Biochemist: An arginine projects from a strand of the target, an ArsR family transcriptional regulator, offering both a positive charge and a long side chain to lean against. The binder is a helical minibinder of 65 residues.

Target: MPLSRAQRPLYEIKANLFKGLAHPFRIRILELLSAAPEVSVASLQQETELEASHLSQHLAVLRRHHLVISERRGSHVYYRLADRRTAELLAVARELLIGILSAENDLLGDAEDLPALPGAPSEPVESPSAEPASTGAGA

Starting binder: MSELLRRFVDEAVRLRLDPEEFEQFALFFTVEYLAQYDDDFYFSSEEFKEFLREGAAEYERRMSQ

Predicted structure:
């Protein structure tokens, strides 16, 4: 059995993995990387609309947690998932969220047209919410 | 940080970067730098802009020779 230089309980290691995920922009970056084999830094900036300093900080967190890999090709830089199972994890998280939101909508007894709810008679998710409130405003 | 700036400029000179490539290239170097630390060592927007400004100035000095 190989010896570890530092032995920590697996639940602590697992919690640290989730710390790497626990930010809306880091989730968004990982979603973009899940949709393609690799994504240029220019495309990540464009799609996230983040200033470079903020993007670099989020990418550094992702890299430190071994969730992404970079490759430099001349003056251009590309990112990809370190392991495609991260894409699977995000997909499962999305299905869990859909289930939670569907159950909550049923419990309200008012089938409000929530954007993004599957099976609800609602408009496409691509239409952003107009409400500024924290109760579901897109942003 | 001075070492990070030197590495950034060295590579930028070697590649003869266009001005529009500077921000993306600087971003790469700052990600690699920040990722080496386990703490919450981060660049603010002002620090990143200063890094770019100093890098561009040094690049211009070296390319004008």
């Amino acid at each position: 059995m190989p010896l570890s230089r530092a032995q920590r309980p697996l639940y602590e290691i697992k919690a640290n993995l989730f710390k790497g995920l626990a930010h809306p922009f880091r989730i968004r970056i990982l979603e973009l990387l899940s949709a393609a084999p690799e994504v240029s830094v220019a495309s990540l900036q464009q799609e996230t609309e983040l200033e470079a300093s903020h993007l670099s900080q989020h990418l550094a967190v992702l890299r430190r947690h071994h969730l992404v890999i970079s490759e430099r090709r001349g003056s251009h830089v590309y990112y990809r998932l370190a392991d495609r199972r991260t894409a699977e994890l995000l997909a499962v998280a999305r299905e869990l969220l859909i289930g939670i939101l569907s159950a909550e909508n049923d419990l309200l007894g008012d089938a409000e047209d929530l954007p993004a709810l599957p099976g609800a008679p609602s408009e496409p998710v691509e239409s952003p919410s107009a409400e500024p409130a924290s109760t579901g405003a897109g942003a | 940080m001075s070492e990070l700036l030197r590495r950034f400029v060295d590579e930028a000179v070697r590649l003869r970067l266009d001005p529009e490539e500077f921000e993306q290239f600087a971003l790469f170097f700052t990600v690699e730098y920040l990722a080496q630390y386990d703490d919450d060592f981060y660049f603010s927007s002002e620090e990143f802009k200063e890094f770019l400004r100093e890098g561009a100035a040094e690049y211009e000095r070296r390319m004008s020779q």

How should I read the comparisons?

Structural biologist: Every structure and every effect on binding here comes from computation, with nothing measured. Mutations are always in the binder, and each design is compared with the parent sequence, meaning the best one so far.

Biochemist: What does E11W/L34D do?

Structural biologist: Predicted affinity is far lower. In the parent, Glu11 on helix 1 forms a salt bridge with that arginine, the target's Arg72, while Leu34 on helix 2 rests against target Gln57 and Ala60. The variant has no reliable pose. Losing a charge pair or putting a carboxylate at a packing position could each be responsible.

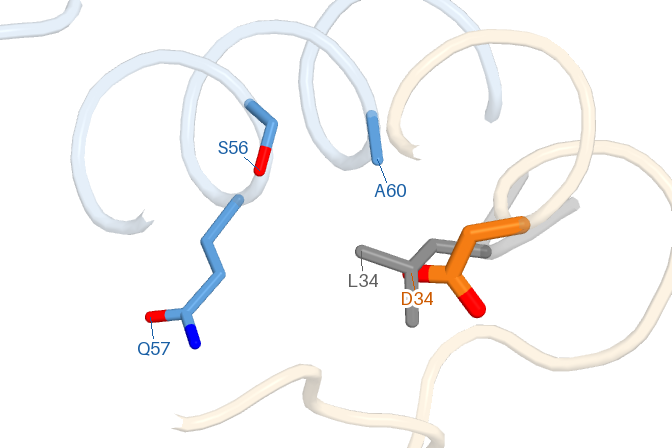
L34D overlaid on the parent's pose near target Ser56, Gln57 and Ala60, with the old side chain gray, the new one orange and target residues blue. Throughout, dashed lines are the polar contacts of just the one model drawn; only those that persist from model to model count as bonds in the text.

Biochemist: And Q24E/A35E, both on helix 2?

Structural biologist: This pair is predicted to boost binding, and the design becomes the parent sequence. Glu24 keeps glutamine's contact with target Val41, loses Ala42 and hydrogen-bonds to the Val77 backbone. Where Ala35 touches target Ala60 and Arg63, Glu35 lies against Arg63 and Arg64, taking over the Arg63 salt bridge from binder Glu32. An acid plausibly suits those adjacent arginines, though neither mutation is tested alone.

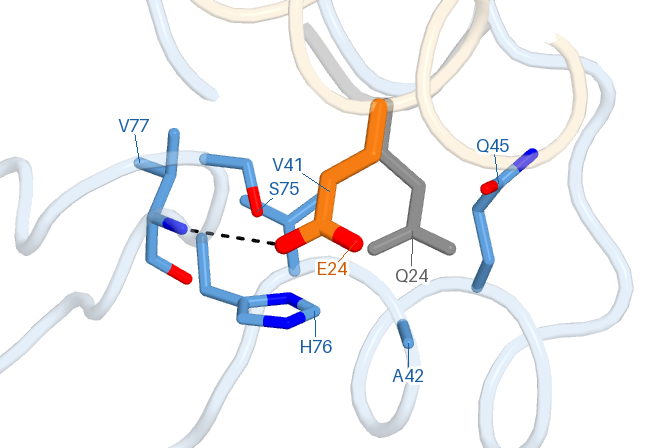
Q24E beside target Val41, Ala42, His76 and Val77.

Biochemist: What about L34K by itself?

Structural biologist: Predicted binding is much weaker. Leu34 now sits against target Ser56 and Gln57, its backbone bonded to Arg64, and the lysine version cannot be placed with confidence. The position probably needs an uncharged packing group, which would fit the aspartate result too.

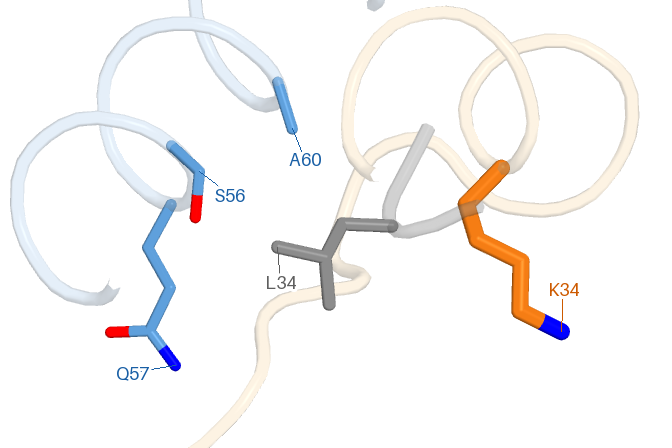
L34K on the parent's pose, with target Ser56, Gln57 and Ala60.

Biochemist: How does L27Q/E35W fare?

Structural biologist: It is predicted to diminish binding sharply, and no dependable pose emerges. Leu27 on helix 2 meets a largely nonpolar target patch of Val41, Ala52, Leu55 and Ser56. Glutamine may be too polar there, and tryptophan cannot replace Glu35's salt bridge to target Arg63.

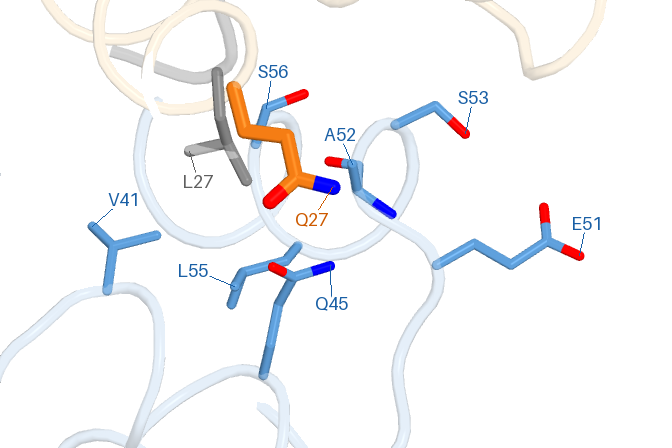
L27Q on the parent's pose, among target Val41, Ala52, Leu55 and Ser56.

Biochemist: What happens with E21L, early in helix 2?

Structural biologist: Predicted affinity is much lower. Glu21 touches target Ser75, in a loop, and hydrogen-bonds to it; with leucine, the binder's placement is uncertain. Since this is a single mutation, I infer that glutamate's polarity or charge matters here.

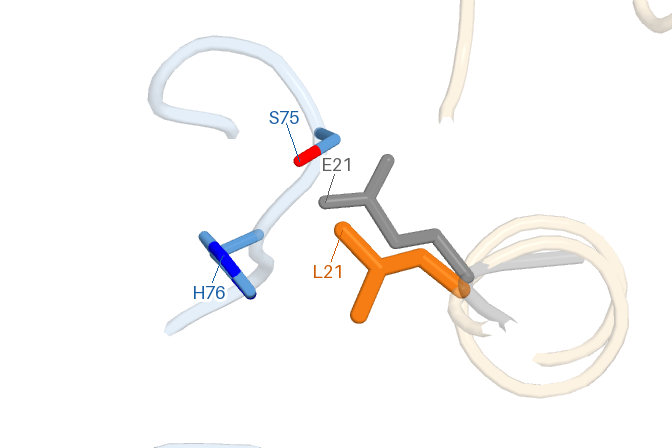
E21L on the parent's pose, next to target Ser75 and His76.

Biochemist: And two alanines, F28A/E35A?

Structural biologist: Predicted binding is weaker. Phe28 on helix 2 spans target Arg72 and Val77, whereas alanine reaches only Val77. Ala35 gives up the salt bridge to target Arg63, although binder Glu32 recovers it. Binder Leu15 and Phe25 also lose contact with the target's Gly74 and Ser75, so reduced packing may explain the decline.

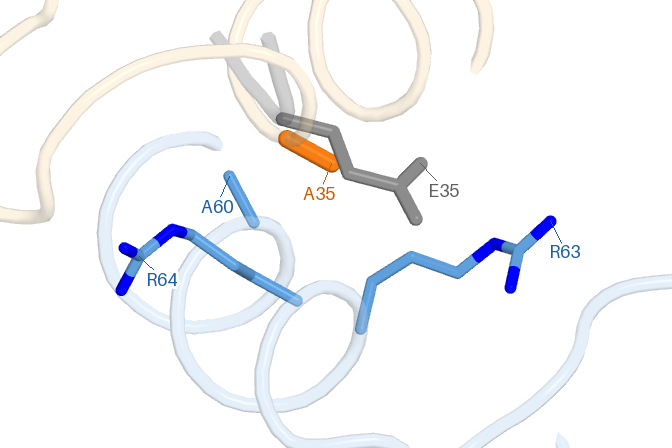
E35A with target Ala60, Arg63 and Arg64.

Biochemist: What comes of E21N/F48V?

Structural biologist: Far lower predicted affinity, with no trustworthy pose. Asparagine is polar, but neutral and shorter than Glu21, so it may fit target Ser75 poorly. Phe48 on helix 3 covers target Ala52 and Ser53, and valine offers less surface. The two effects cannot be separated.

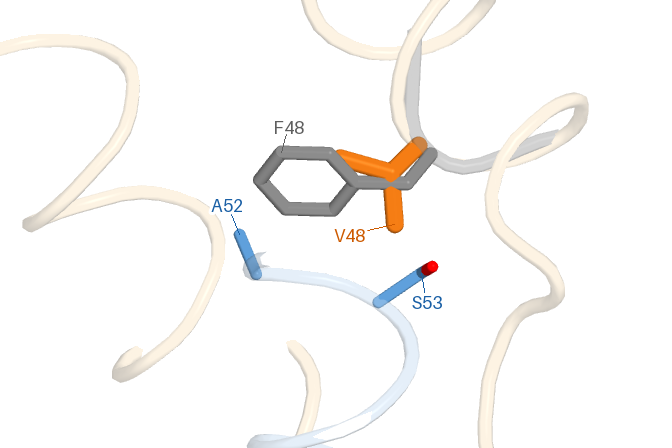
F48V on the parent's pose, beside target Ala52 and Ser53.

Biochemist: How about L27I/Y37K?

Structural biologist: Predicted affinity is higher, and both mutations carry forward. Ile27 retains target Val41 and Ala52 but drops Leu55 and Ser56. Binder position 37, in the loop after helix 2, bonds to target Arg64 through its backbone with either side chain. Elsewhere, the binder's Phe41 backbone gains a hydrogen bond to target Gln57, and its Phe43 meets target Ser53. Those additions may help, since contacts at the mutated positions don't explain the gain.

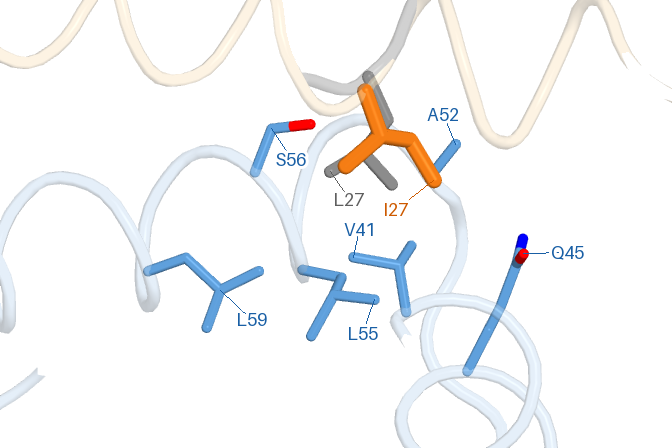
L27I among target Val41, Ala52, Leu55 and Ser56.

Biochemist: What does F25M do on helix 2?

Structural biologist: It is predicted to boost binding and joins the parent sequence. Methionine touches the same target residues as phenylalanine, Arg72 and Ser75. Binder Glu24 picks up target Ala42, while binder Glu23 leaves target Ala52. A flexible chain may settle here more easily than a ring, but the contacts give no clear reason.

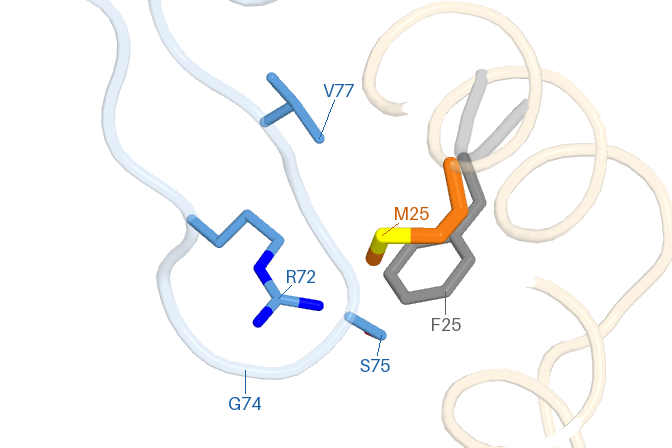
F25M near target Arg72, Gly74, Ser75 and Val77.

Biochemist: And E11S/E23D?

Structural biologist: That design has weaker predicted binding. Ser11 hydrogen-bonds to target Arg72, but without glutamate's salt bridge and packing. On helix 2, Glu23 hydrogen-bonds to target Gln45, whereas Asp23 finds no consistent partner. Both replacements are shorter, so lost reach is a plausible cause.

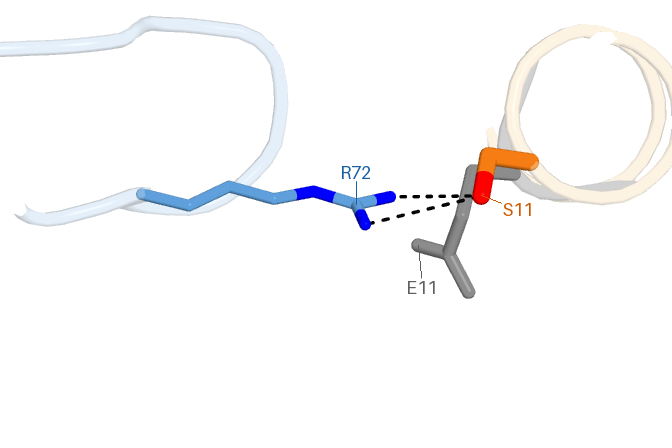
E11S facing target Arg72.

Biochemist: What about E24W?

Structural biologist: Predicted affinity is essentially unchanged, so the parent keeps Glu24. Glutamate touches target Ala42 and hydrogen-bonds to His76; tryptophan lies across both, plus Val41. Binder Thr30 also switches from packing against target Ser56 to hydrogen-bonding with it. Added surface may offset the lost bond to the histidine.

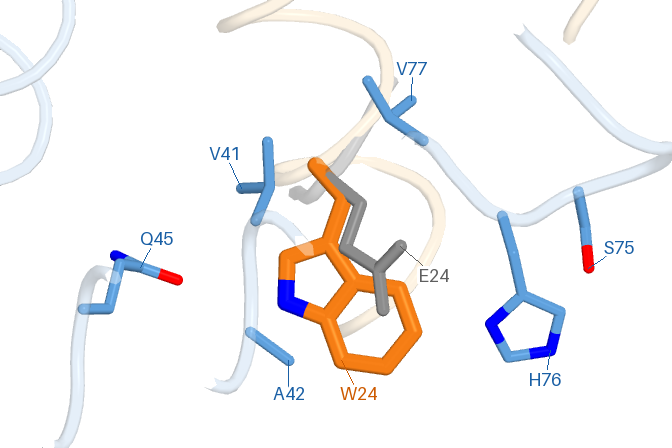
E24W with target Val41, Ala42 and His76.

Biochemist: How does E35R/D39L compare?

Structural biologist: Its predicted binding is far weaker, and its pose is unresolved. In the parent, Glu35 pairs with target Arg63, while Asp39 in the binder's loop pairs with target Arg64, touches Val61 and hydrogen-bonds to His65. Removing both acids and adding a positive charge probably turns attraction to this basic patch into repulsion.

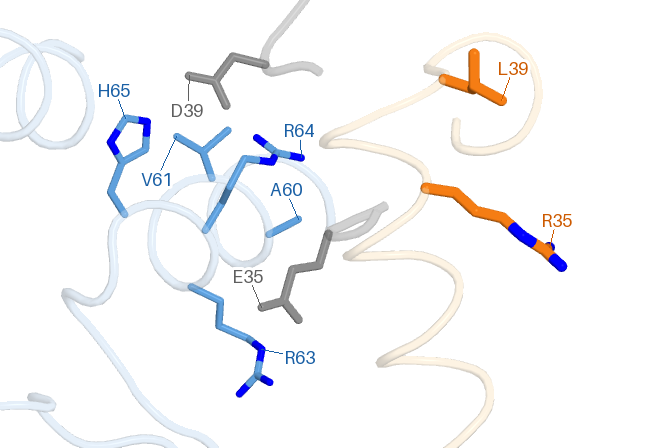
E35R/D39L on the parent's pose, with target Val61, Arg63, Arg64 and His65.

Biochemist: What follows from I27M/V31F, in the middle of helix 2?

Structural biologist: It is predicted to diminish binding greatly. Met27 keeps isoleucine's partners and adds target Leu55 and a backbone bond to Ser56. Val31 sits on target Ser56, Leu59 and Ala60; Phe31 leaves the serine and extends to target Arg63, Ser70 and Tyr79. Meanwhile, binder Glu23, Glu24 and Thr30 each lose a contact. The bulk may unseat the helix, so touching more residues need not mean fitting better.

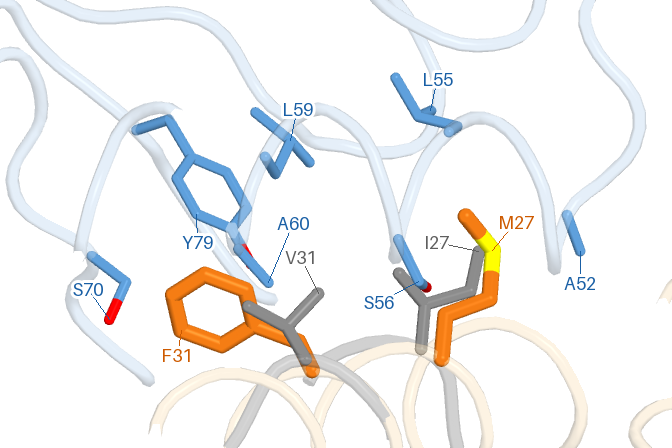
I27M/V31F among target Leu55, Ser56, Leu59, Ala60, Ser70 and Tyr79.

Biochemist: And E21W/F48T?

Structural biologist: Predicted affinity is far lower, with no convincing placement. Tryptophan removes the carboxylate that Glu21 presents to target Ser75, and threonine removes the ring over target Ala52 and Ser53. This agrees with earlier substitutions at both positions without showing which costs more.

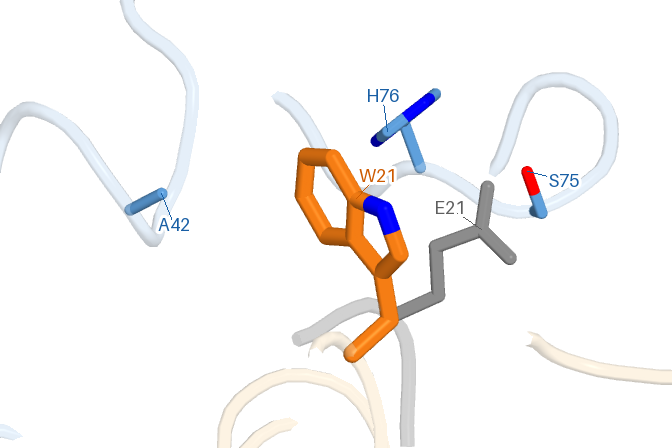
E21W on the parent's pose, near target Ala42, Ser75 and His76.

Biochemist: What does L17E/F48V give?

Structural biologist: Much weaker predicted binding. Leu17, in the loop after helix 1, leans on target Ser75, while Glu17 makes no lasting contact. Val48 keeps target Ser53 but trades Ala52 for Gln57. The hydrogen bonds from binder Glu21 to target Ser75 and binder Asp39 to target His65 disappear too, suggesting a widespread loosening.

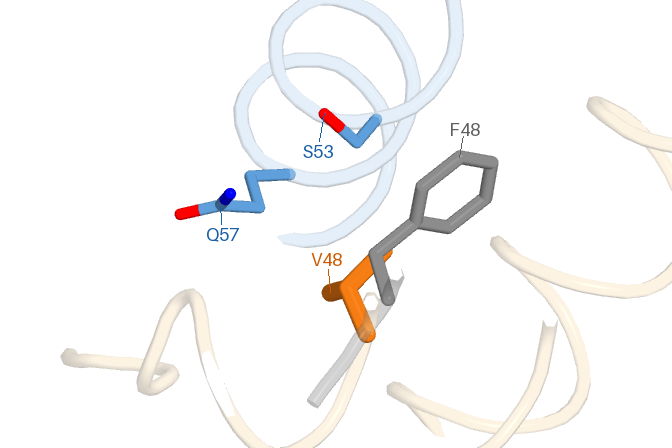
F48V with target Ser53 and Gln57, the parent laid onto the variant's pose.

Biochemist: How about E11D/S45Y?

Structural biologist: The pair is predicted to diminish binding. Asp11 preserves the salt bridge with target Arg72 but no longer lies along it. Ser45 on helix 3 hydrogen-bonds to target Glu51 and Ser53, and tyrosine merely rests against them. Either the shorter acid or the missing bonds could account for it.

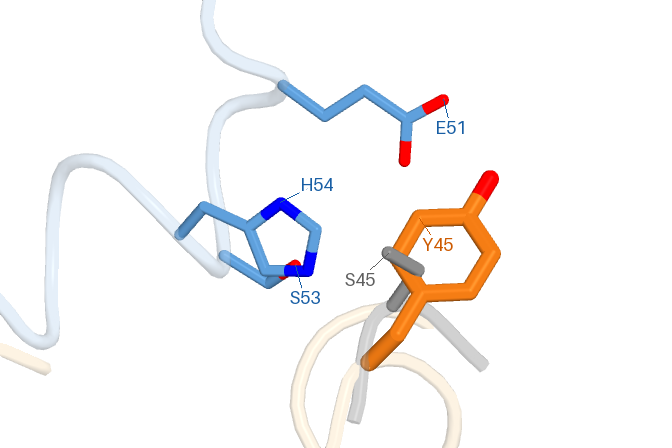
S45Y beside target Glu51, Ser53 and His54.

Biochemist: And two tyrosines, E24Y/D39Y?

Structural biologist: Here predicted affinity is much lower. Tyr24 contacts target Val41 and Ala42 without glutamate's bond to His76. Tyr39 reaches target His65 and the Lys19 backbone but forfeits the Arg64 salt bridge. Because binder position 24 tolerates tryptophan, I suspect the loss of Asp39, though that mutation is never isolated.

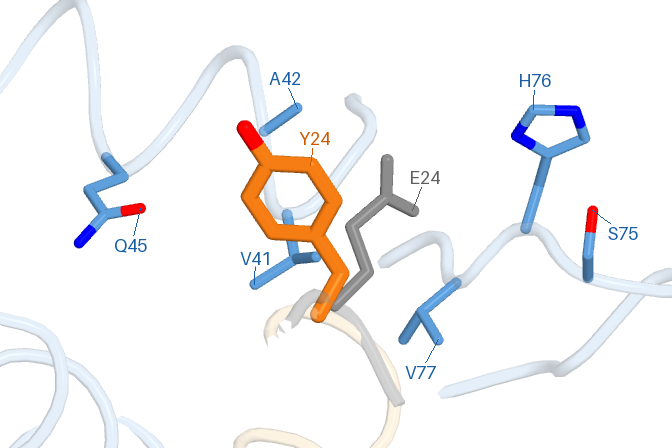
E24Y near target Val41, Ala42 and His76.

Biochemist: What about K37Y/D38Y, in the loop?

Structural biologist: Predicted binding is far weaker, and no pose is dependable. Lys37 bonds to target Arg64 through its backbone, and Asp38 only grazes that arginine, so direct contacts explain little. Earlier parents accommodate Tyr37, which hints that Asp38 contributes through its charge or the loop's shape.

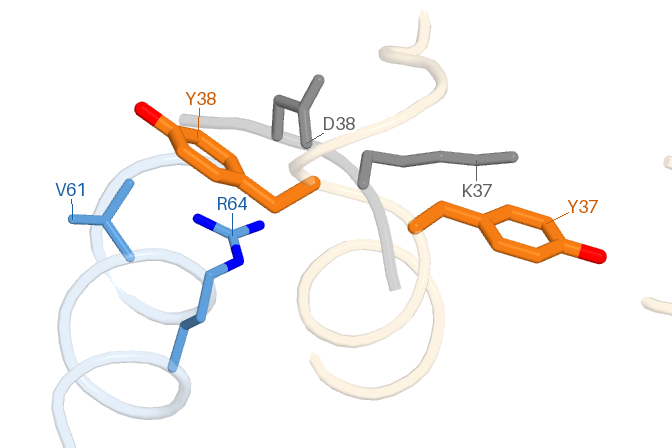
K37Y/D38Y on the parent's pose, with target Val61 and Arg64.

Biochemist: How does E23H/S45E fare?

Structural biologist: Predicted binding is stronger, and both mutations are kept. His23 loses the hydrogen bond to target Gln45 and only brushes the surface. Binder Glu45 gives up serine's bond to target Glu51, still bonds to Ser53, and adds bonds to the Ala52 and Ser53 backbone. A carboxylate suits exposed amides at the start of a helix, which may outweigh repulsion from target Glu51, although the credit belongs to the pair.

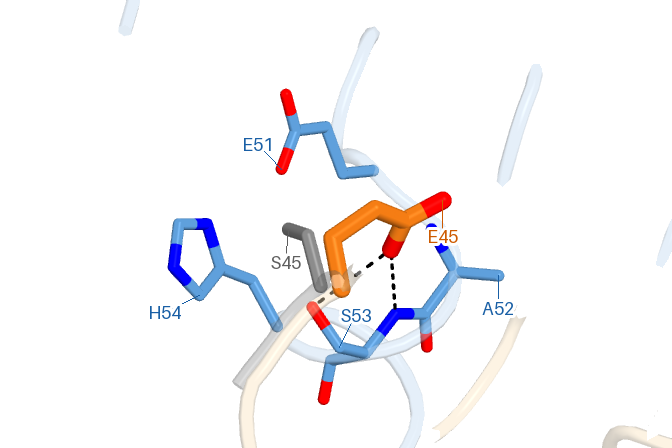
S45E with target Glu51, Ala52, Ser53 and His54.

Biochemist: Which design is best overall?

Structural biologist: That one, carrying E23H/Q24E/F25M/L27I/A35E/Y37K/S45E. Its predicted affinity is far higher than the starting binder's, and its interface is modelled with confidence.

Final binder: MSELLRRFVDEAVRLRLDPEEFHEMAIFFTVEYLEQKDDDFYFSEEEFKEFLREGAAEYERRMSQ

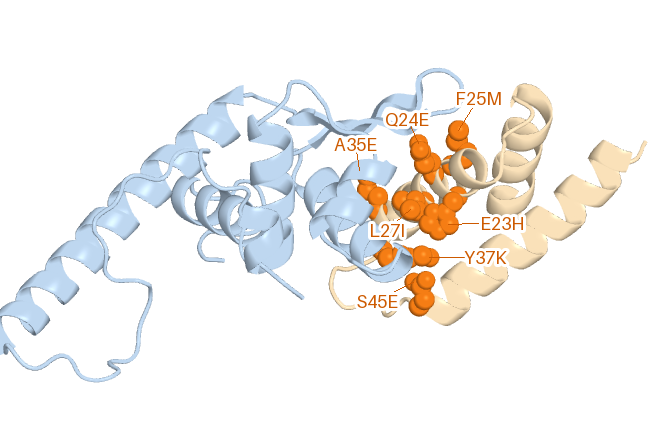
The whole final complex, with the target pale blue, the binder pale orange and side chains that differ from the start as orange spheres.

Biochemist: So what does this target want from a binder?

Structural biologist: The predictions favor a helix with a nonpolar face of moderate bulk: Ile27 against target Val41 and Ala52, Val31 against target Leu59 and Ala60, and Leu34 against target Ser56 and Gln57. Binder Met25 and Phe28 cover target Arg72, with binder Leu17 and Phe48 packing on the flanks.

Around that face they favor acids. Binder Glu11, Glu35 and Asp39 pair with target Arg72, Arg63 and Arg64, respectively. Binder Glu21 sits by target Ser75 and His76, and binder Glu45 bonds to the target backbone at Ala52 and Ser53. Binder position 24 accepts either glutamate or tryptophan.

The clearest things to avoid in the binder, from single mutations, are lysine at 34 and leucine at 21. Paired mutations argue less directly against removing the acids that face arginines, shrinking Phe28 or Phe48, charging position 17, and crowding positions 27 and 31.